The target was a bacterial toxin of the RelE/ParE family, from a type II toxin-antitoxin system.

Target sequence: MSSRYTIRLTRNADKDLTRLRNLRAQAADALLQLQENPQAGHTLVGSLSGVRSLAFALQGRAYRAAYVVLEEEQTCLLFLVGPRENFYDKAKRRYKALQRQA

Starting minibinder sequence: MSKEEVQELFEKFVMEVGISGKMLDPNKVRKMFILYLLEEEGVSAEEILENLEEIDRLVSEFVERARRERQ

Predicted structure:
Amino acid sequence: MSSRYTIRLTRNADKDLTRLRNLRAQAADALLQLQENPQAGHTLVGSLSGVRSLAFALQGRAYRAAYVVLEEEQTCLLFLVGPRENFYDKAKRRYKALQRQA
Amino acid sequence: MSKEEVQELFEKFVMEVGISGKMLDPNKVRKMFILYLLEEEGVSAEEILENLEEIDRLVSEFVERARRERQ
């Protein structure tokens, strides 16, 4: 039996997807794998301990999604989606802001 | 380099370079990370050699965690 996770986006991640314009549907499709496999992204252990990073491609370009798995809610909370360039620094800033809101 | 700096670079490597597919071989992950340090971060061979123990620890822990999660 499969356990299906909910995909939830922060406001900023939702804006990230909107900014993809014509690529948004392809990005959303790539992210749907997290419903069946919330561990598809690699776990981080340093400044981003608890964060997972999912790699995917949109029309041959490298993209990443950063998320945390909220096990009690069976939810993947995505907080950043974007190209791989400068992704780590952006993820650190967004994760720090996310932790303050918790 | 401090242990904290090596750890930050490993996190950046995992996040930005991406270890696509199932990268369960610690020797391959170590090789990829060392190449990343040399080519993308400009870390000298001397600095890498001085930090091999920490590099090996980070790679081993990553691979072990990935194996547990993908089983």
């Amino acid at each position: 039996m499969s356990s299906r996770y909910t995909i939830r986006l922060t406001r900023n991640a939702d804006k990230d997807l909107t900014r993809l314009r014509n690529l948004r549907a392809q990005a959303a499709d790539a992210l749907l794998q997290l419903q069946e496999n919330p561990q598809a992204g690699h776990t981080l252990v340093g400044s981003l301990s608890g964060v997972r990073s999912l790699a995917f491609a949109l029309q041959g370009r490298a993209y990443r999604a950063a998320y945390v798995v909220l096990e009690e809610e069976q939810t993947c909370l995505l907080f950043l989606v974007g190209p791989r360039e400068n992704f780590y620094d952006k993820a650190k800033r967004r994760y720090k802001a996310l932790q303050r809101q918790a | 380099m401090s242990k904290e700096e090596v750890q930050e670079l490993f996190e950046k490597f995992v996040m930005e370079v991406g270890i696509s597919g199932k990268m369960l071989d610690p020797n391959k992950v170590r090789k990829m990370f060392i190449l990343y340090l040399l080519e993308e971060e400009g870390v000298s061979a001397e600095e890498i050699l001085e930090n091999l123990e920490e590099i090996d620890r980070l790679v081993s822990e990553f691979v072990e965690r990935a194996r547990r999660e993908r089983q």

All structures, and the effect of every mutation, were predicted by computation rather than measured.

## Mutant 1: Q7M and G21D

In the binder's first helix, Gln7 hydrogen-bonded to the backbone of target Val45 and rested against Gly46, while Gly21, in a binder loop, grazed target His42. With Q7M and G21D, computed binding went up sharply, and this mutant became the parent sequence.

Met7 lay against target Val45 and Gly46, plausibly a good nonpolar match, while Asp21 still only brushed His42. Binder Glu11 gained a hydrogen bond to target Ser47, and binder Arg70 gained bonds to target His42 and the Gln39 backbone. Neither mutation could be credited alone.

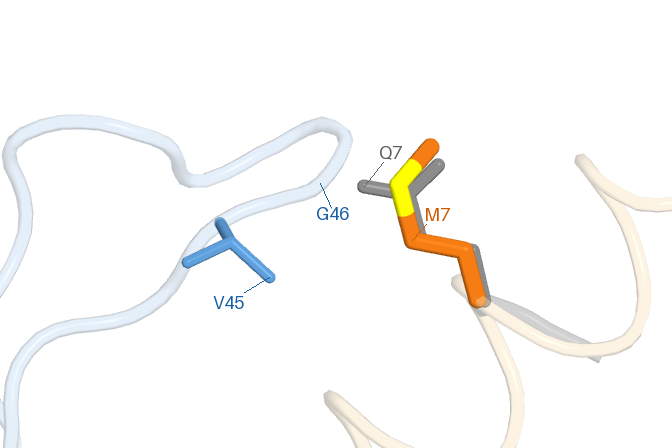
Q7M beside target Val45 and Gly46, with the old side chain gray, the new one orange and target residues blue. Dashes in these pictures mark polar contacts in a single prediction; the description keeps to bonds found in a majority of the models.

## Mutant 2: E11W and V17A

Both mutations fell in the binder's first helix. Glu11 had hydrogen-bonded to target Tyr88 and along the loop backbone from Val45 to Leu48, and the Val17 backbone had bonded to target Arg64. The mutant was predicted to bind far more weakly and was dropped.

It could not be placed reliably on the target. Bulky tryptophan probably could not replace the carboxylate's hydrogen bonds, though V17A may have contributed.

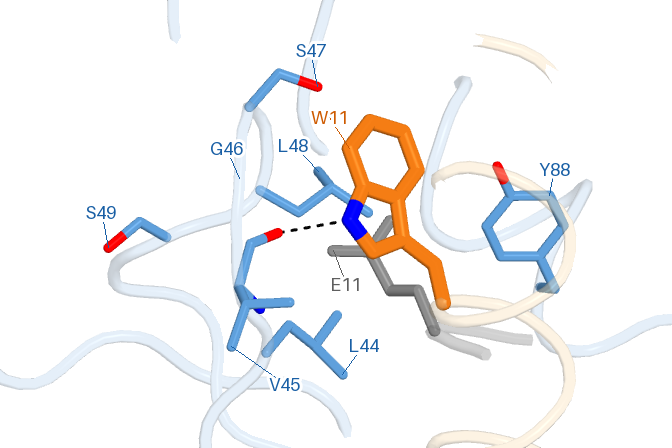
E11W beside target residues Leu44 to Ser49 and Tyr88.

## Mutant 3: E11W and M15K

The same replacement of the loop-binding Glu11 was paired with M15K. One helical turn along, binder Met15 had nestled among target Leu44, Leu48, Ser53, Phe87, Tyr88 and Ala91. Predicted binding was greatly reduced, and the parent sequence stayed.

Again no trustworthy complex emerged. Burying lysine's charge in a mostly hydrophobic pocket would be costly, but its effect could not be separated from tryptophan's.

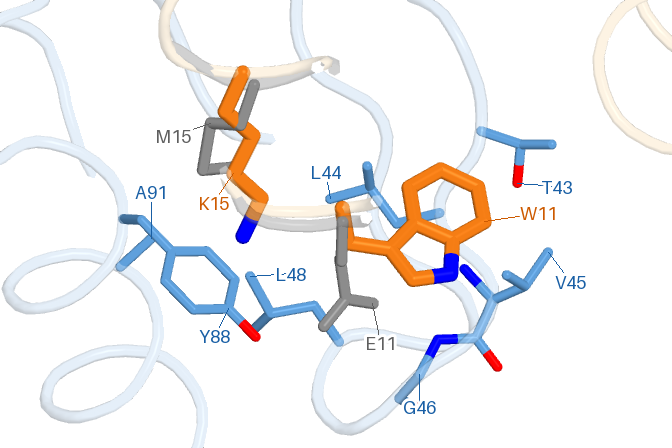
E11W and M15K laid onto the parent's pose, near target Leu44, Leu48, Tyr88 and Ala91.

## Mutant 4: E11D

E11D shortened the binder's acidic side chain at the target's Val45 to Leu48 loop by one methylene. The modelled interface improved, and E11D joined the parent sequence.

Asp11 kept hydrogen bonds only to the backbone of target Val45 and Gly46, and touched Leu44, Val45 and Tyr88. Binder Glu8 now lay against target Gly46 and Ser47, and the binder's Glu16 backbone bonded to target Arg84. The shorter acid may have let the helix settle closer, outweighing its own lost bonds.

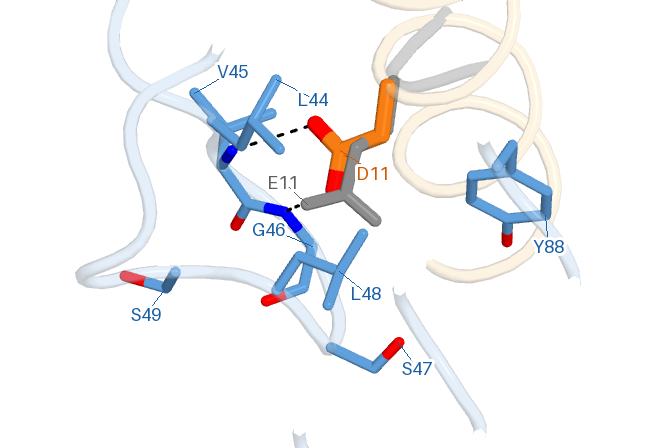
E11D against the target's Leu44 to Ser49 stretch and Tyr88.

## Mutant 5: E69Y

Glu69, in the binder's third helix, touched target Gln39 and formed a salt bridge with Arg52. The E69Y mutant was predicted to bind worse and was not kept.

Tyr69 touched both target residues but had no charge to pair with the arginine, a likely cause of the decline. Elsewhere, the binder's Glu16 backbone lost its bond to target Arg64, and binder Arg65 no longer sat near Arg52.

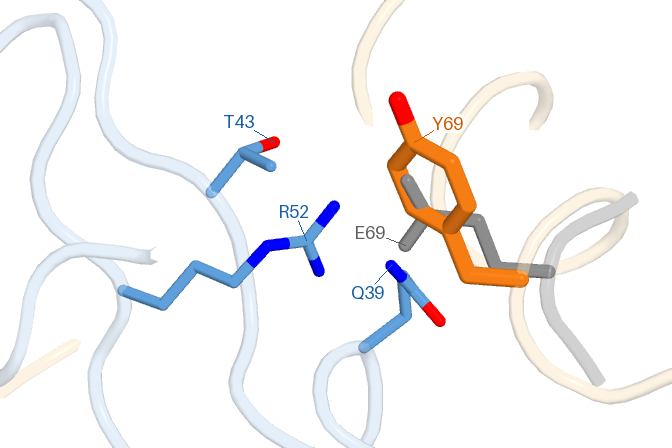
E69Y with target Gln39, Thr43 and Arg52.

## Mutant 6: F62L

F62L removed an aromatic ring in the binder's third helix that had leaned on target His42. Predicted binding was essentially unchanged, so the parent sequence retained Phe62.

Leu62 met the same histidine, and binder Leu58 picked up a contact with target Val45. A nonpolar side chain without a ring apparently sufficed here.

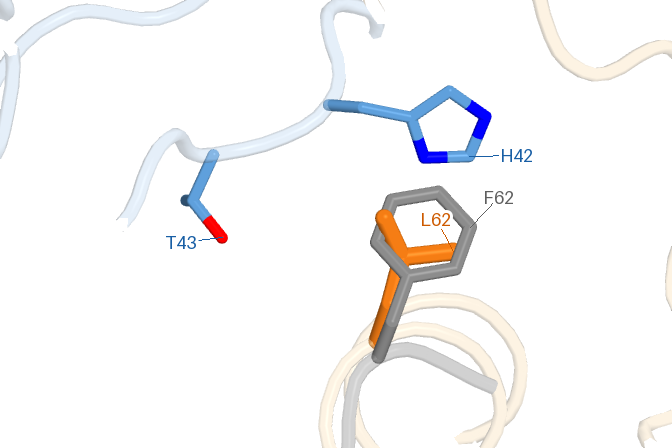
F62L next to target His42 and Thr43.

## Mutant 7: E16L and E69Q

Glu16, in the binder's first helix, hydrogen-bonded to the backbone of target Phe87 and Tyr88 and touched Asn86, while binder Glu69 paired with target Arg52. When both acids were replaced, computed binding went down, and neither mutation was retained.

Leu16 kept its backbone bonds to target Arg64 and Arg84 and leaned on Arg84, but lost the bonds to Phe87 and Tyr88. Gln69 exchanged the salt bridge for a hydrogen bond. Either loss could have mattered.

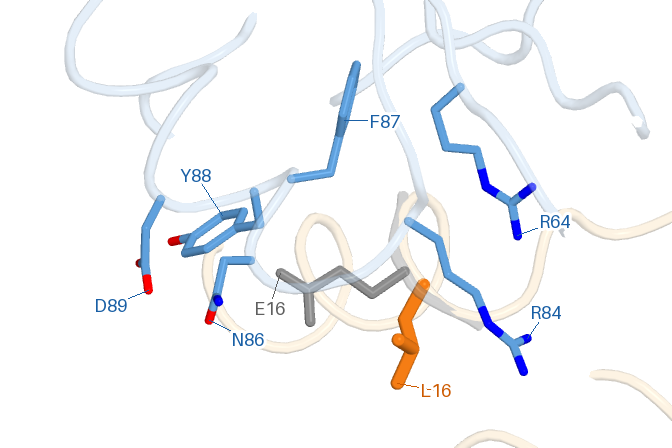
E16L among target Arg64, Arg84, Asn86, Phe87 and Tyr88.

## Mutant 8: D11Y and G18A

Binder Asp11 held the backbone of target Val45 and Gly46, whereas Gly18, in a binder loop, scarcely reached target Arg64. The modelled interface deteriorated severely with D11Y and G18A, and both were discarded.

Tyr11 touched target Leu44 and Val45 without hydrogen bonds, and the contacts that binder Glu8 and Glu16 had gained with Asp11 vanished. Ala18 only skimmed target Ala55 and Arg64, making tyrosine the likelier, though unproven, cause.

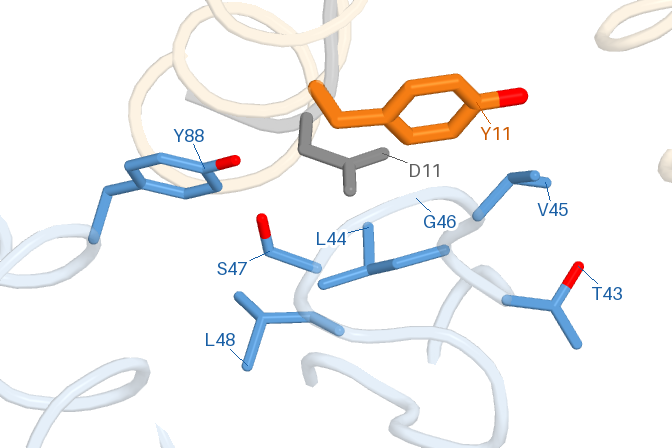
D11Y beside target residues Thr43 to Leu48 and Tyr88.

## Mutant 9: M15V and E69S

These mutations shortened binder Met15, in the target's hydrophobic pocket, and binder Glu69, the partner of target Arg52. The mutant was predicted to bind much worse, leaving the parent sequence in place.

Val15 still touched target Leu44, Phe87 and Tyr88 but no longer reached Leu48, Ser53 or Ala91. Ser69 bonded to target Asn37 and Gln39, without the salt bridge. The backbones of binder Glu16 and Val17 also released target Arg64. An underfilled pocket and the missing charge pair may both have contributed.

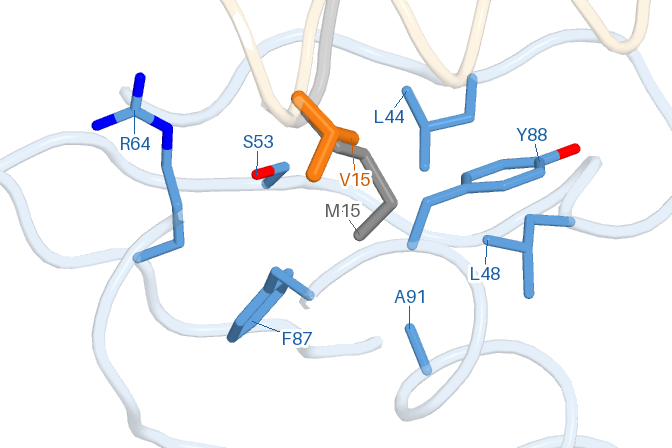
M15V surrounded by target Leu44, Leu48, Ser53, Phe87, Tyr88 and Ala91.

## Mutant 10: E8I and K12Q

On the binder's first helix, Glu8 hydrogen-bonded to target Ser47 and Tyr88 and formed a salt bridge with Lys92, while binder Lys12 lay against Tyr88. Computed binding fell steeply with E8I and K12Q, which were set aside.

The binder adopted a different pose, with Ile8 on target Ala55 and Gln12 contacting target Phe56, Ala62 and Arg64. This suggested that one or both original residues helped position the helix.

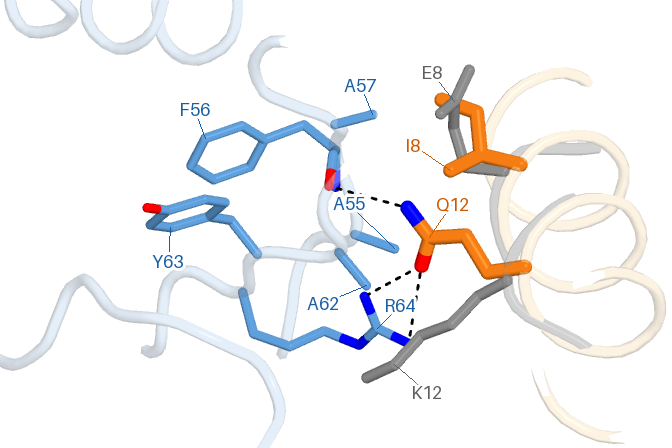
E8I and K12Q near target Ala55, Phe56, Ala62 and Arg64, with the old binder laid onto the new pose.

## Mutant 11: E8A and M15Y

E8A removed the binder carboxylate that engaged target Ser47, Tyr88 and Lys92, and M15Y put a ring in place of the pocket-filling methionine. Predicted binding was drastically reduced, and the mutant was dropped.

No dependable pose was found. Alanine could not supply the polar contacts, and rigid tyrosine may have fitted the pocket poorly, but their shares remained unknown.

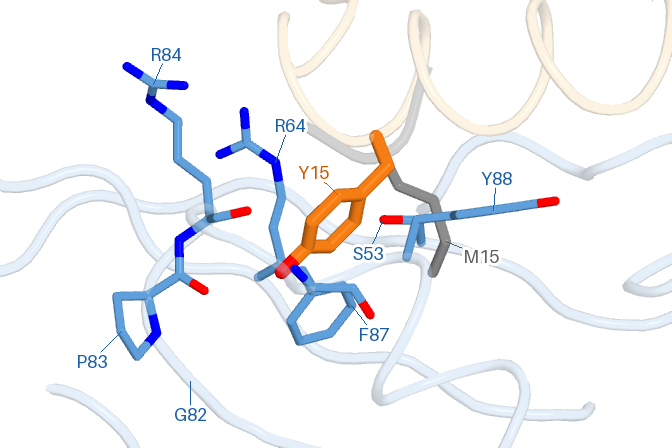
M15Y laid onto the parent's pose, near target Ser53, Arg64, Phe87 and Tyr88.

## Mutant 12: E69D

E69D shortened the binder acid that met target Gln39 and Arg52. Computed binding held about level, and the parent sequence kept Glu69.

Asp69 preserved both the Gln39 contact and the salt bridge. Taken with E69Y, this implied that negative charge mattered more here than exact length.

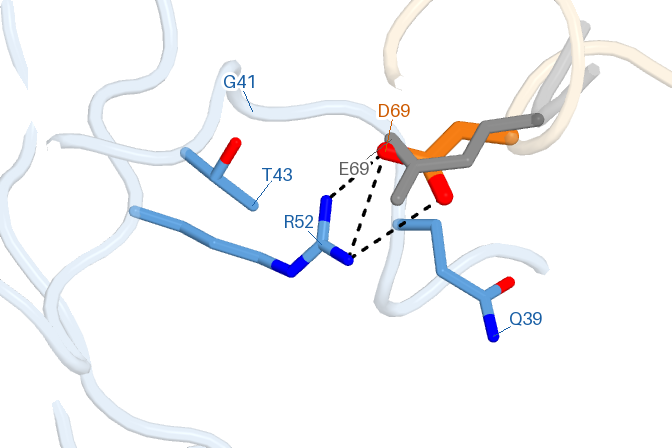
E69D with target Gln39, Gly41, Thr43 and Arg52.

## Mutant 13: D11F

Binder Asp11, bonded to the backbone of target Val45 and Gly46, was changed to phenylalanine. This mutant was predicted to bind far more weakly and was not carried forward.

Phe11 touched target Leu44 and Val45 but could not hydrogen-bond to the loop. Binder Glu8 lost its close fit against target Gly46 and Ser47, as did binder Val14 against target Leu44. The ring probably both removed an anchor and displaced its neighbours.

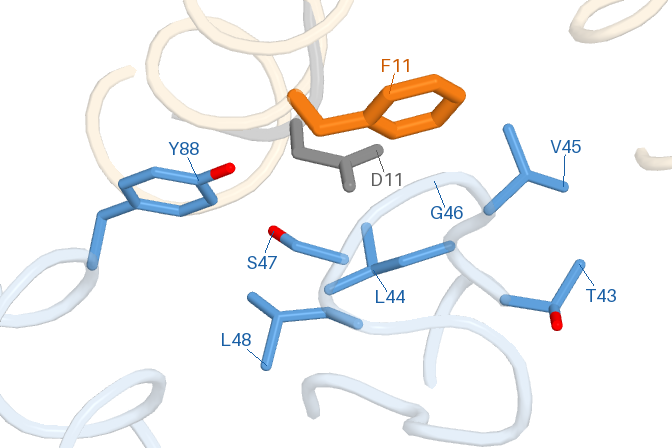
D11F alongside target residues Thr43 to Leu48 and Tyr88.

## Mutant 14: D11K

D11K reversed the charge of the binder residue holding target Val45 and Gly46. Computed binding dropped a long way, so Asp11 stayed.

The binder's placement was too uncertain to read contacts from. Backbone NH groups suit a hydrogen-bond acceptor such as a carboxylate, and lysine, a long donor, was presumably mismatched to this loop.

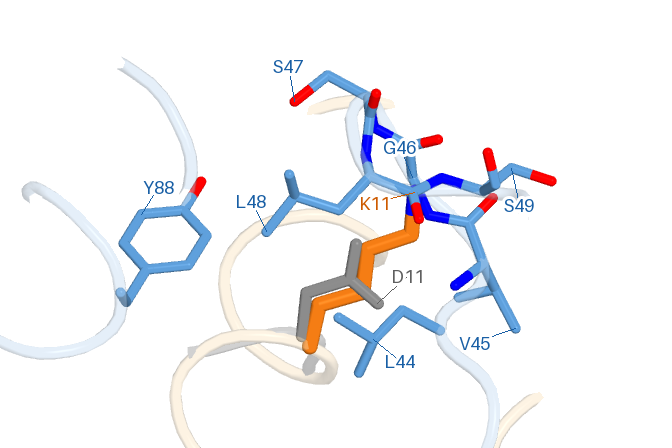
D11K laid onto the parent's pose, beside target residues Leu44 to Ser49 and Tyr88.

## Mutant 15: D11E and R65K

D11E restored glutamate where binder Asp11 gripped the target loop. R65K altered a residue in the binder's third helix that touched target Thr43 and sat near the similarly charged Arg52. The modelled interface deteriorated, and the pair was rejected.

Lys65 behaved like the arginine. Glu11 regained its wider hydrogen-bond network, but binder Met7 lost contact with target Val45, and binder Glu8 with target Gly46 and the Ser47 backbone. Extra bonds at one position seemingly came at its neighbours' expense.

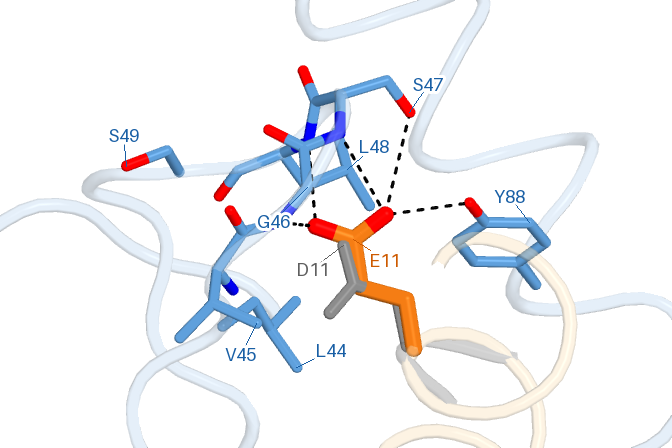
D11E facing target residues Leu44 to Ser49 and Tyr88.

## Mutant 16: R65K

Binder Arg65, beside target Thr43 and Arg52, was next changed to lysine on its own. Predicted binding was about the same, and the parent sequence stood.

Lys65 kept the Thr43 contact and still placed a positive charge near Arg52. This pointed to D11E as the source of the previous mutant's decline.

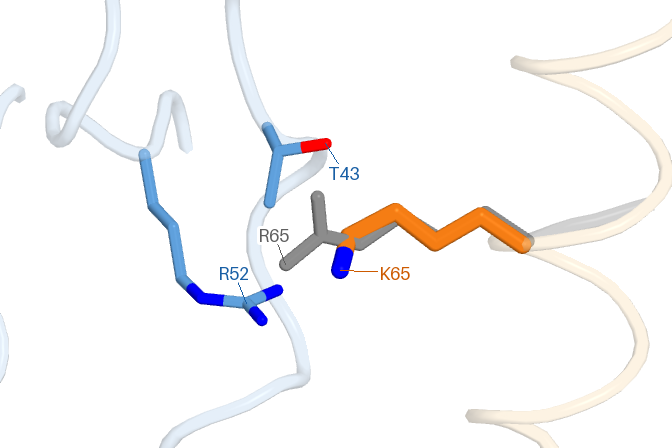
R65K next to target Thr43 and Arg52.

## Mutant 17: K12D and E69M

Binder Lys12 had rested on target Tyr88, and binder Glu69 had paired with target Arg52. With K12D and E69M, the binder was predicted to bind far worse, and neither was adopted.

There was no reliable pose to explain the result. Methionine could not form the salt bridge, and Asp12 may have been repelled by the binder's nearby Glu8, Asp11 and Glu16, but neither mutation was tested alone.

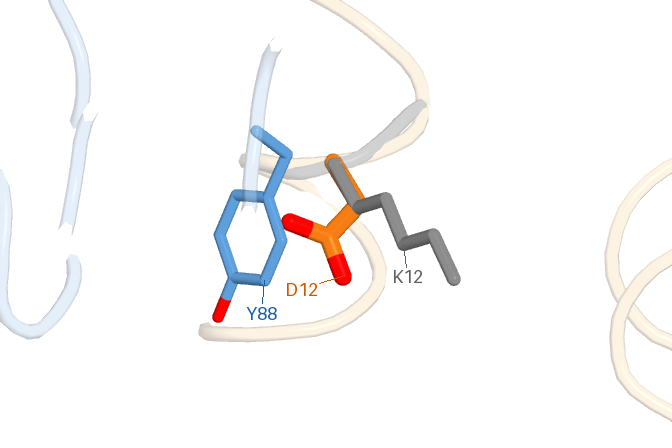
K12D laid onto the parent's pose, beside target Tyr88.

## The final design

The best design was mutant 4, which carried Q7M, G21D and E11D. It had a confidently modelled interface and was predicted to bind far more tightly than the starting sequence.

Final sequence: MSKEEVMELFDKFVMEVGISDKMLDPNKVRKMFILYLLEEEGVSAEEILENLEEIDRLVSEFVERARRERQ

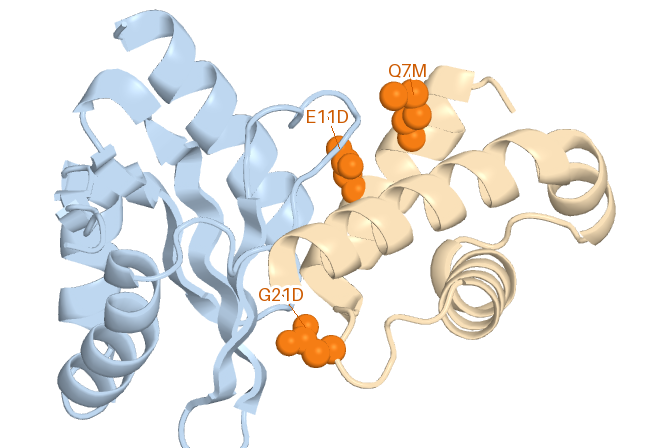
The final complex, with the target pale blue, the binder pale orange and the Q7M, G21D and E11D side chains as orange spheres.

## What this target wants from a binder

The predictions favored an interface carried mainly by the binder's first helix. The clearest preference was for a short acid at position 11, against the backbone of target Val45 and Gly46. Glutamate came second, while aromatic residues and lysine were the ones to avoid. Met7 and Asp21 were favored as a pair.

The predictions also supported keeping a long, flexible, nonpolar Met15 in the pocket lined by target Leu44, Leu48, Phe87 and Tyr88. Around it, they favored binder Glu8 toward target Ser47 and Lys92, binder Lys12 on target Tyr88, and binder Glu16 at the backbone of target Phe87 and Tyr88. These preferences were less certain because they rested on double mutants.

On the binder's third helix, the predictions favored either acid at position 69, opposite target Arg52, over neutral replacements. Position 62 tolerated phenylalanine or leucine, and position 65 arginine or lysine, with little change in predicted binding.